# Redesigning a minibinder against DNA polymerase III subunit beta

The target was a bacterial sequence listed as DNA polymerase III subunit beta, possibly a single domain: MARILERLIDAYQPERIYLFGSKARGDAGPDSDFDLLVVVSDTAPADRQRSRLAYEVLRGTGIAADVLVSTRGAFDSRLHLAASLPATVMREGRLLHAA

The starting design was a helical minibinder of 92 residues: SLIPTFKEMAIQRYNDSQETLAELKAEKDEKKYKKMRRTLNESYRAVQGVARKLLREAKKEGEEKLVELVEKFMKSVKEAAEKLVEESKKRQ

Computed backbone of the complex, before any changes:
Amino acid sequence: MARILERLIDAYQPERIYLFGSKARGDAGPDSDFDLLVVVSDTAPADRQRSRLAYEVLRGTGIAADVLVSTRGAFDSRLHLAASLPATVMREGRLLHAA
Amino acid sequence: SLIPTFKEMAIQRYNDSQETLAELKAEKDEKKYKKMRRTLNESYRAVQGVARKLLREAKKEGEEKLVELVEKFMKSVKEAAEKLVEESKKRQ
Repeated sequence: MARILERLIDAYQPERIYLFGSKARGDAGPDSDFDLLVVVSDTAPADRQRSRLAYEVLRGTGIAADVLVSTRGAFDSRLHLAASLPATVMREGRLLHAA
Repeated sequence: SLIPTFKEMAIQRYNDSQETLAELKAEKDEKKYKKMRRTLNESYRAVQGVARKLLREAKKEGEEKLVELVEKFMKSVKEAAEKLVEESKKRQ
């Protein structure tokens, strides 16, 4: 986990990184992926707003991680929608990094 | 329900894969083309991963129309990934 986090912080310069999904809930199986949400500034360069950057920086680590990227505005604007991804993350996720 | 969450994940990953595909089609440098193709294959696998999560939830909730749509979507992504393999063989 720490190595993944360091690589994502370096690559995205994020405002936040959340863990969510089965590993955050504590019901993960032994082969479950890490589900991570990287929240970046609304002014971040387009390349740093894309999930594919994560594939590139985590390649070769041997760790299965599903990384999603959201801007701060997109994240905040959906928090009030109970069924949204941001609301799900706040309800059952865990904050791993805050700038 | 996790269906809206997995839909958002699937949409984001699919859109990213489509942007990568457009860039790949326009890329003329062979080294960059090969790297982007590898990245695109990885993104297709990620799309399939979240699609499987969505499919599981749709079946659990009895959403038969959604199950059918997700299955068709997964097939189309698989075919796209197979085309990338075939294109790789042509460029040898």

The site on the target combined a nonpolar patch (Phe20, Leu68, Leu85), an acidic pair (Asp35, Asp66) and an arginine-rich stretch (Arg50, Arg52, Arg59) that also held Tyr55 and Glu56. The binder met it with its first two helices.

Nothing was assayed; all structures and effects on binding were predicted by a model. Each step mutated the binder and compared it with the baseline, the best design up to that point.

## Step 1. D16G/R38V

Introducing D16G/R38V left predicted binding steady, and the baseline stood. Gly16, in helix 1, gave up a salt bridge to target Arg50, while Val38, in helix 2, removed a positive charge beside target Arg59. A loss and a gain may have cancelled.

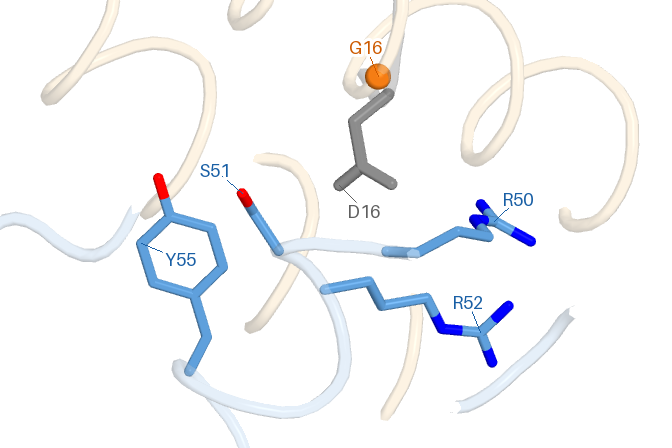
D16G near target Arg50 and Arg52, with the old side chain gray, the new residue orange and target residues blue. Each close-up shows one of several predicted models, with close polar atoms joined by dashes; only those that persist from model to model count as bonds in the text.

## Step 2. T5V/T39I

The model judged T5V/T39I equivalent to the baseline, so it was not kept. Both threonines traded hydrogen bonds for packing: Val5, in helix 1, against target Thr88, and Ile39, in helix 2, against target Arg52 and Glu56.

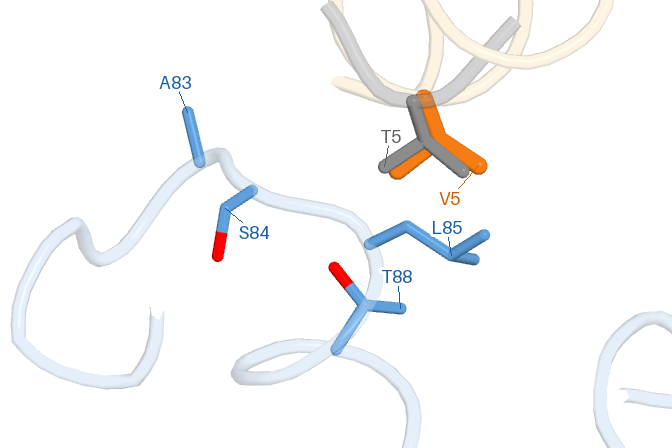
T5V beside target Leu85 and Thr88.

## Step 3. D16E/K53R/E71K

D16E/K53R/E71K was predicted to make a superior binder, which became the baseline. Glu16, one carbon longer than aspartate, lost the salt bridge but lay against target Arg50 and hydrogen-bonded to target Ser51. Arg53, in helix 2, preserved lysine's bridges to the target's acidic pair, and position 71, in helix 3, made no lasting contact. No single mutation could be credited.

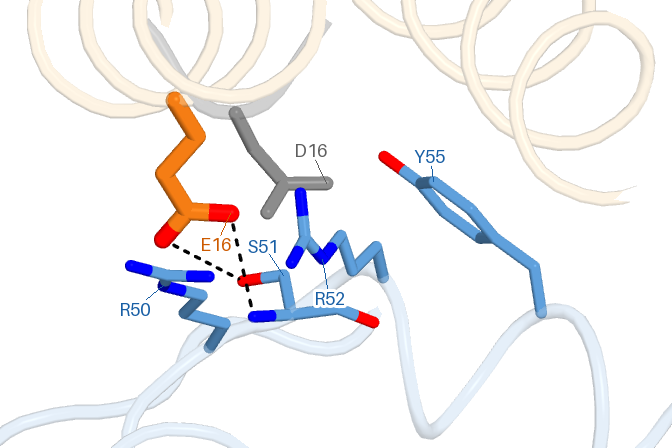
D16E beside target Arg50, Ser51 and Arg52.

## Step 4. R53I

Applied to the baseline, R53I disfavored modelled binding and was dropped. Isoleucine touched target Asp66 and Leu68 but could not bridge the acidic pair. The binder shifted, and its Glu8 lost a salt bridge to target Arg78. A positive charge at 53 probably helped hold the binder in register.

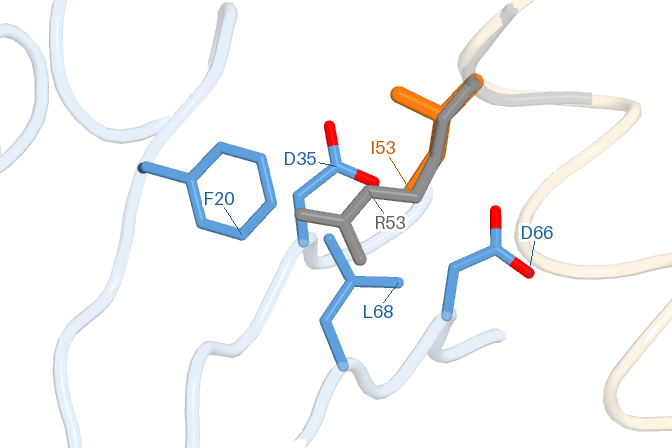
R53I near target Asp35, Asp66 and Leu68, with the old binder superimposed on the new pose.

## Step 5. P4W/R38W/E42W

P4W/R38W/E42W performed worse than the baseline in prediction and was discarded. Binder Pro4 had rested on target Ala83, while binder Arg38 and Glu42 had lain by target Arg59, the glutamate forming a salt bridge. Three tryptophans may have been too bulky, but the variant could not be placed reliably enough to tell.

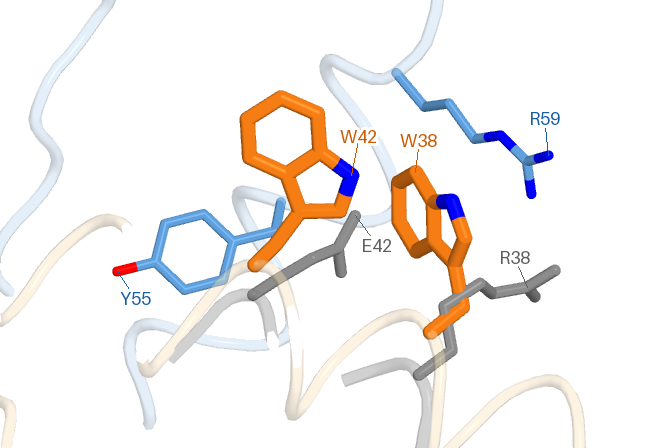
E42W and R38W near target Tyr55 and Arg59.

## Step 6. T39I

Given T39I alone, the model expected improved binding, and the mutation was kept. Threonine had packed against target Arg52; isoleucine also reached target Glu56, plausibly covering the hydrocarbon stems of both charged residues. Binder Arg38 gained a salt bridge to target Glu56, while binder Glu42 lost its bridge to target Arg59.

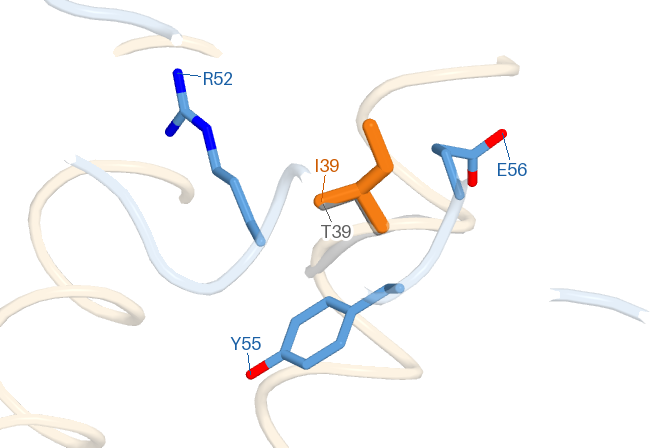
T39I beside target Arg52, Tyr55 and Glu56.

## Step 7. M9L/R13K

Introducing M9L/R13K loosened predicted binding, so the baseline stood. In helix 1, Leu9 still touched target Leu68 but lost methionine's contact with target Phe20. Lys13 kept a hydrogen bond to the backbone of target Val67 but lost arginine's links to target Tyr55 and Asp66. Shorter reach at either position may have contributed.

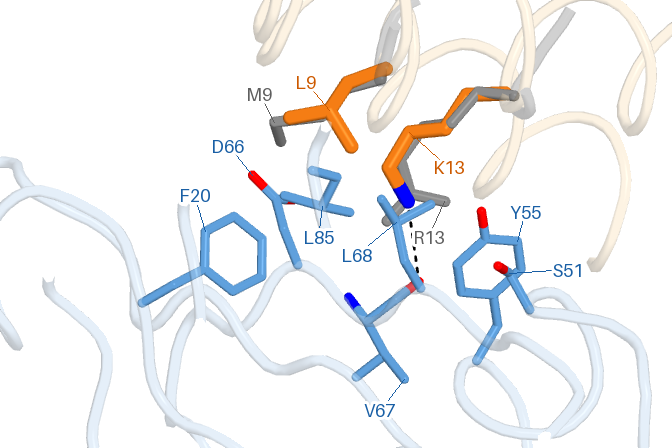
R13K and M9L near target Phe20, Tyr55, Asp66 and Leu68.

## Step 8. E19Y/A46W

The model judged E19Y/A46W far worse than the baseline, and it was rejected. Tyrosine removed the helix 1 charge that had paired with target Arg50, and tryptophan replaced a small helix 2 residue that had grazed target Tyr55. With no dependable structure, lost attraction and crowding both remained conjectures.

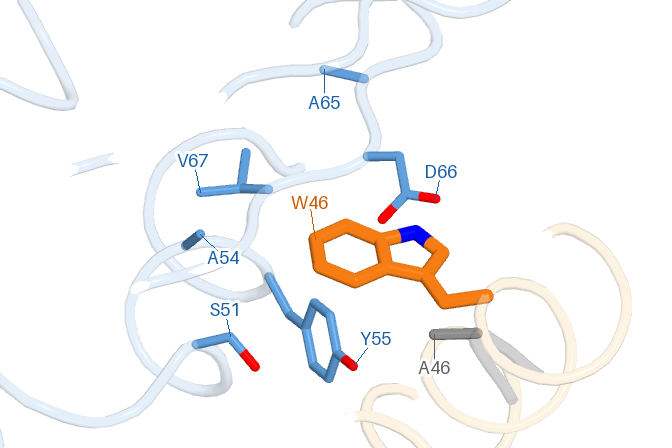
A46W near target Tyr55, Asp66 and Val67.

## Step 9. P4M/T5F/I39Y

P4M/T5F/I39Y was predicted to make an inferior binder and was set aside. Phe5 spread across the target's nonpolar patch, but binder Met9 lost target Phe20. Met4 and Tyr39 only brushed the surface where proline and isoleucine had packed. The phenylalanine's new contacts apparently did not repay these losses.

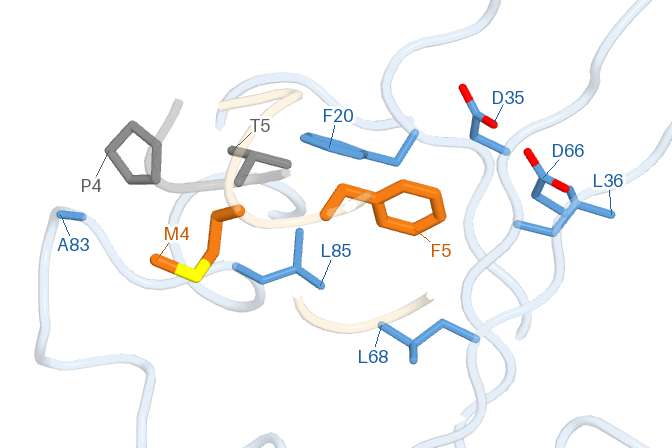
T5F and P4M near target Phe20, Leu68, Ala83 and Leu85.

## Step 10. E16N/A46G

Applied to the baseline, E16N/A46G strongly disfavored modelled binding and was dropped. Asparagine lacked the charge and length of the glutamate that had met target Arg50 and Ser51, and glycine tends to destabilize helices. Either could have mattered, but the complex was too uncertain to interpret.

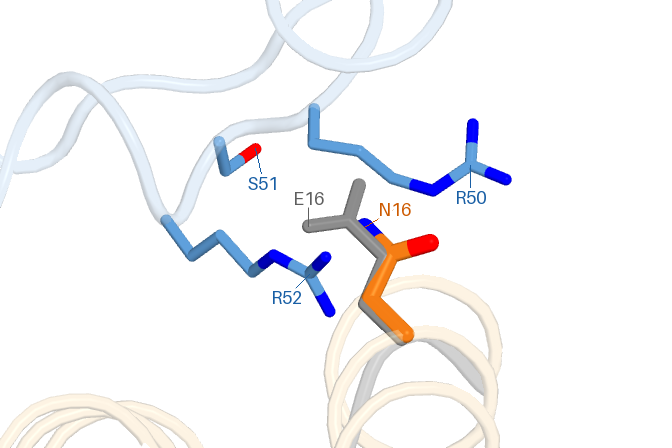
E16N near target Arg50, Ser51 and Arg52, with the variant superimposed on the earlier pose.

## Step 11. T5V

T5V performed better than the baseline in prediction and was carried forward. Threonine by now only skimmed target Leu85 and Thr88, whereas the similarly shaped, nonpolar valine packed against Thr88. In step 2, this exchange had cost a hydrogen bond. That bond disappeared in step 3, which may partly explain why mutations that were neutral together later helped separately.

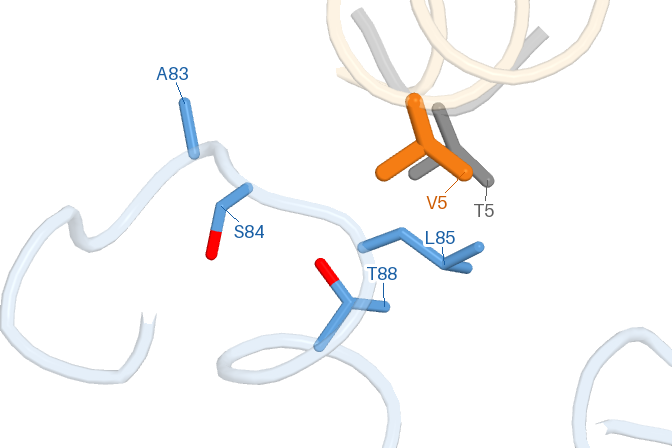
T5V near target Ala83, Leu85 and Thr88.

## Step 12. R13H/E42H

Given R13H/E42H, the model expected improved binding, and both mutations entered the baseline. His13 stayed against target Leu68 and replaced the salt bridge to target Asp66 with a hydrogen bond, giving up arginine's other polar links. His42 packed against target Tyr55 as glutamate had. The contacts did not clearly explain the gain, although removing a negative charge near target Glu56 may have helped.

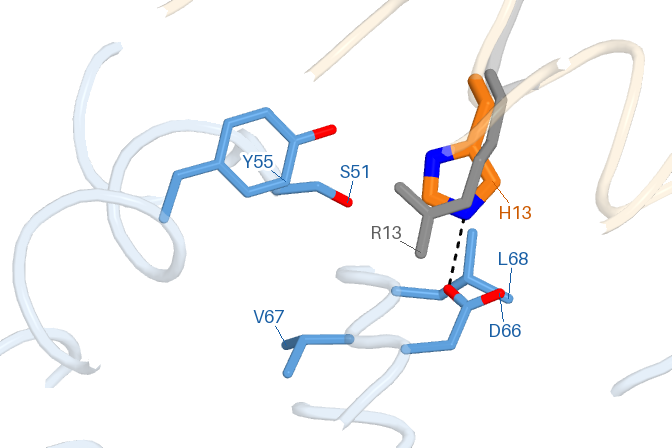
R13H beside target Tyr55, Asp66 and Leu68.

## Step 13. E16Q/K35R

Introducing E16Q/K35R loosened predicted binding, and neither mutation was kept. Gln16 retained the hydrogen bonds to the backbone of target Ser51 and Arg52, and Arg35, in helix 2, turned a packing contact with target Glu56 into a salt bridge. These favorable-looking contacts did not account for the decline.

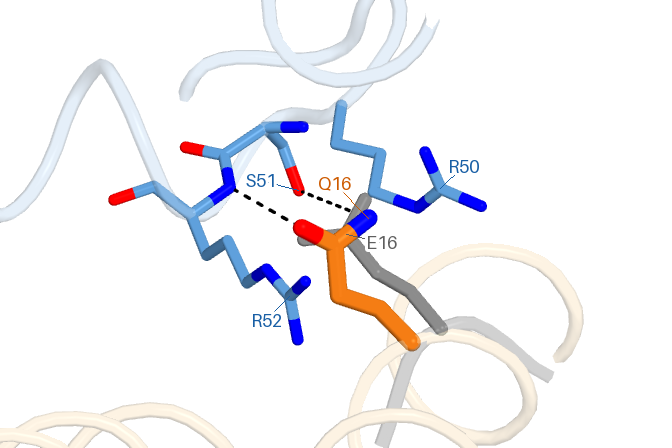
E16Q beside target Arg50, Ser51 and Arg52.

## Step 14. E16Q

The model judged E16Q alone worse than the baseline, so Glu16 stayed. Glutamine still lay against target Arg50 and Ser51 but lost the hydrogen bond to the latter's backbone. Since the two side chains are similar in size, glutamate's charge probably mattered near the target arginines. The shorter aspartate had seemed dispensable in step 1, though a second mutation clouded that comparison.

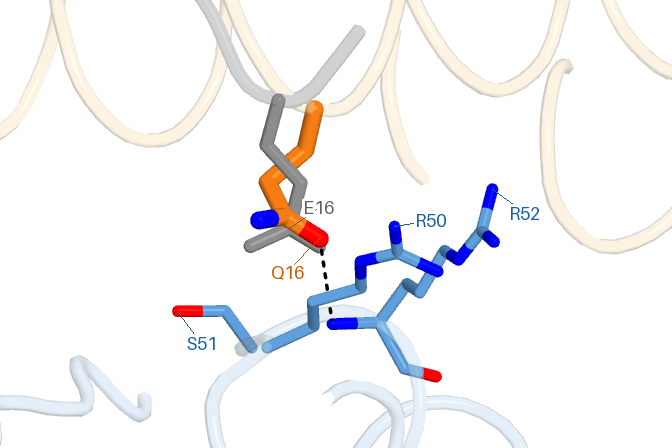
The single mutation E16Q near target Arg50, Ser51 and Arg52.

## Step 15. H13R/H42D/S43E

H13R/H42D/S43E was predicted to make an inferior binder and was discarded. Arg13 recovered its former contacts, and Glu43, like serine, touched target Tyr55. Asp42 bridged to target Arg59 but sat near the like charge of target Glu56, while binder Glu16 lost its packing against target Arg50 and Ser51. Either drawback may have outweighed the added salt bridges.

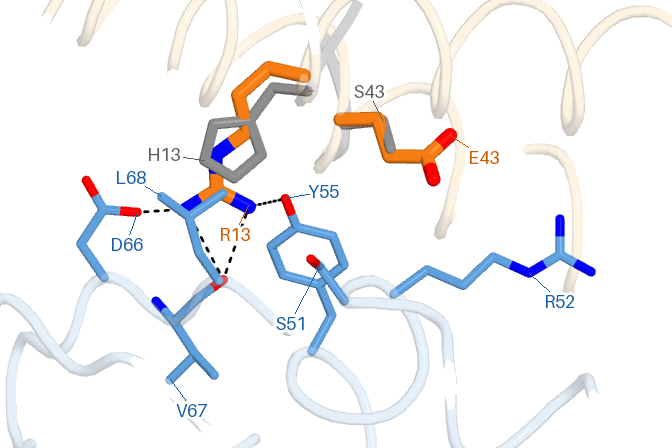
H13R and S43E near target Ser51, Tyr55 and Asp66.

## Step 16. P4A/E23S/I39K

Applied to the baseline, P4A/E23S/I39K strongly disfavored modelled binding and was rejected. Ala4 scarcely reached target Ala83, and Ser23, in helix 1, forfeited salt bridges to target Arg50 and Arg52. Lys39 touched target Glu56 but no longer Arg52. Removing an acid and adding a base near these arginines was a plausible cause.

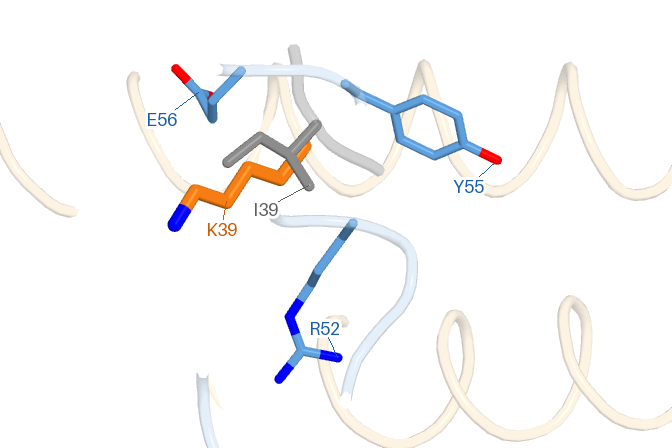
I39K beside target Arg52, Tyr55 and Glu56.

## Step 17. I39V

Given I39V, the model expected unaltered binding, and Ile39 remained. Valine preserved the packing against target Arg52 and Glu56, suggesting that a smaller branched, nonpolar side chain sufficed.

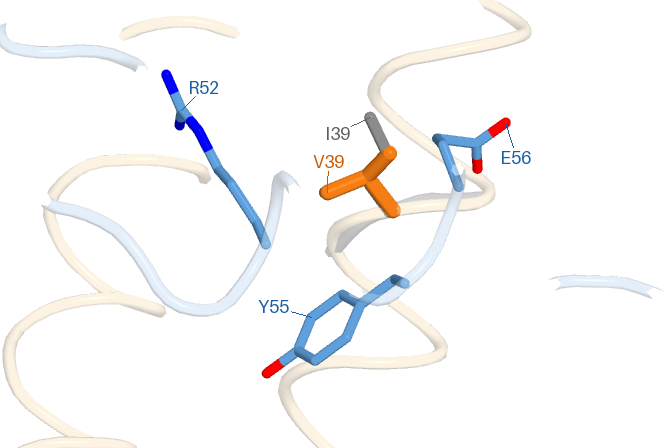
I39V beside target Arg52, Tyr55 and Glu56.

## The final design

The best design came from step 12 and carried T5V/R13H/D16E/T39I/E42H/K53R/E71K. Its predicted binding was far better than that of the starting design, and its interface was modelled with confidence.

Its sequence was: SLIPVFKEMAIQHYNESQETLAELKAEKDEKKYKKMRRILNHSYRAVQGVARRLLREAKKEGEEKLVELVKKFMKSVKEAAEKLVEESKKRQ

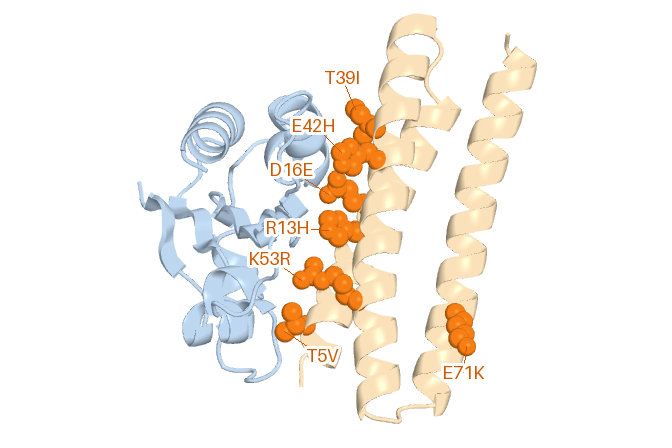
The final complex, with the target pale blue, the binder pale orange and side chains that differ from the start as orange spheres.

## What the target wants from a binder

On binder helix 1, the predictions favored valine at 5 against target Thr88, and glutamate over glutamine at 16 beside target Arg50 and Ser51. The best design also placed Pro4 on target Ala83, Met9 on the nonpolar patch, His13 by target Asp66, and Glu19 and Glu23 against the target arginines, although these positions were varied only in combination. Binder Glu8 and Gln12 hydrogen-bonded to the target backbone and were never mutated.

On helix 2, the predictions favored isoleucine or valine at 39, across target Arg52 and Glu56, and a positive side chain at 53 for the acidic pair. His42, against target Tyr55, was favored jointly with His13.

The predictions argued against neutralizing binder Glu16 or Arg53. More tentatively, since the evidence came from combined mutations, they discouraged adding large aromatic residues, removing the acids at 19 and 23, or replacing Ala46 with glycine or tryptophan. Extra contacts alone did not ensure better predicted binding.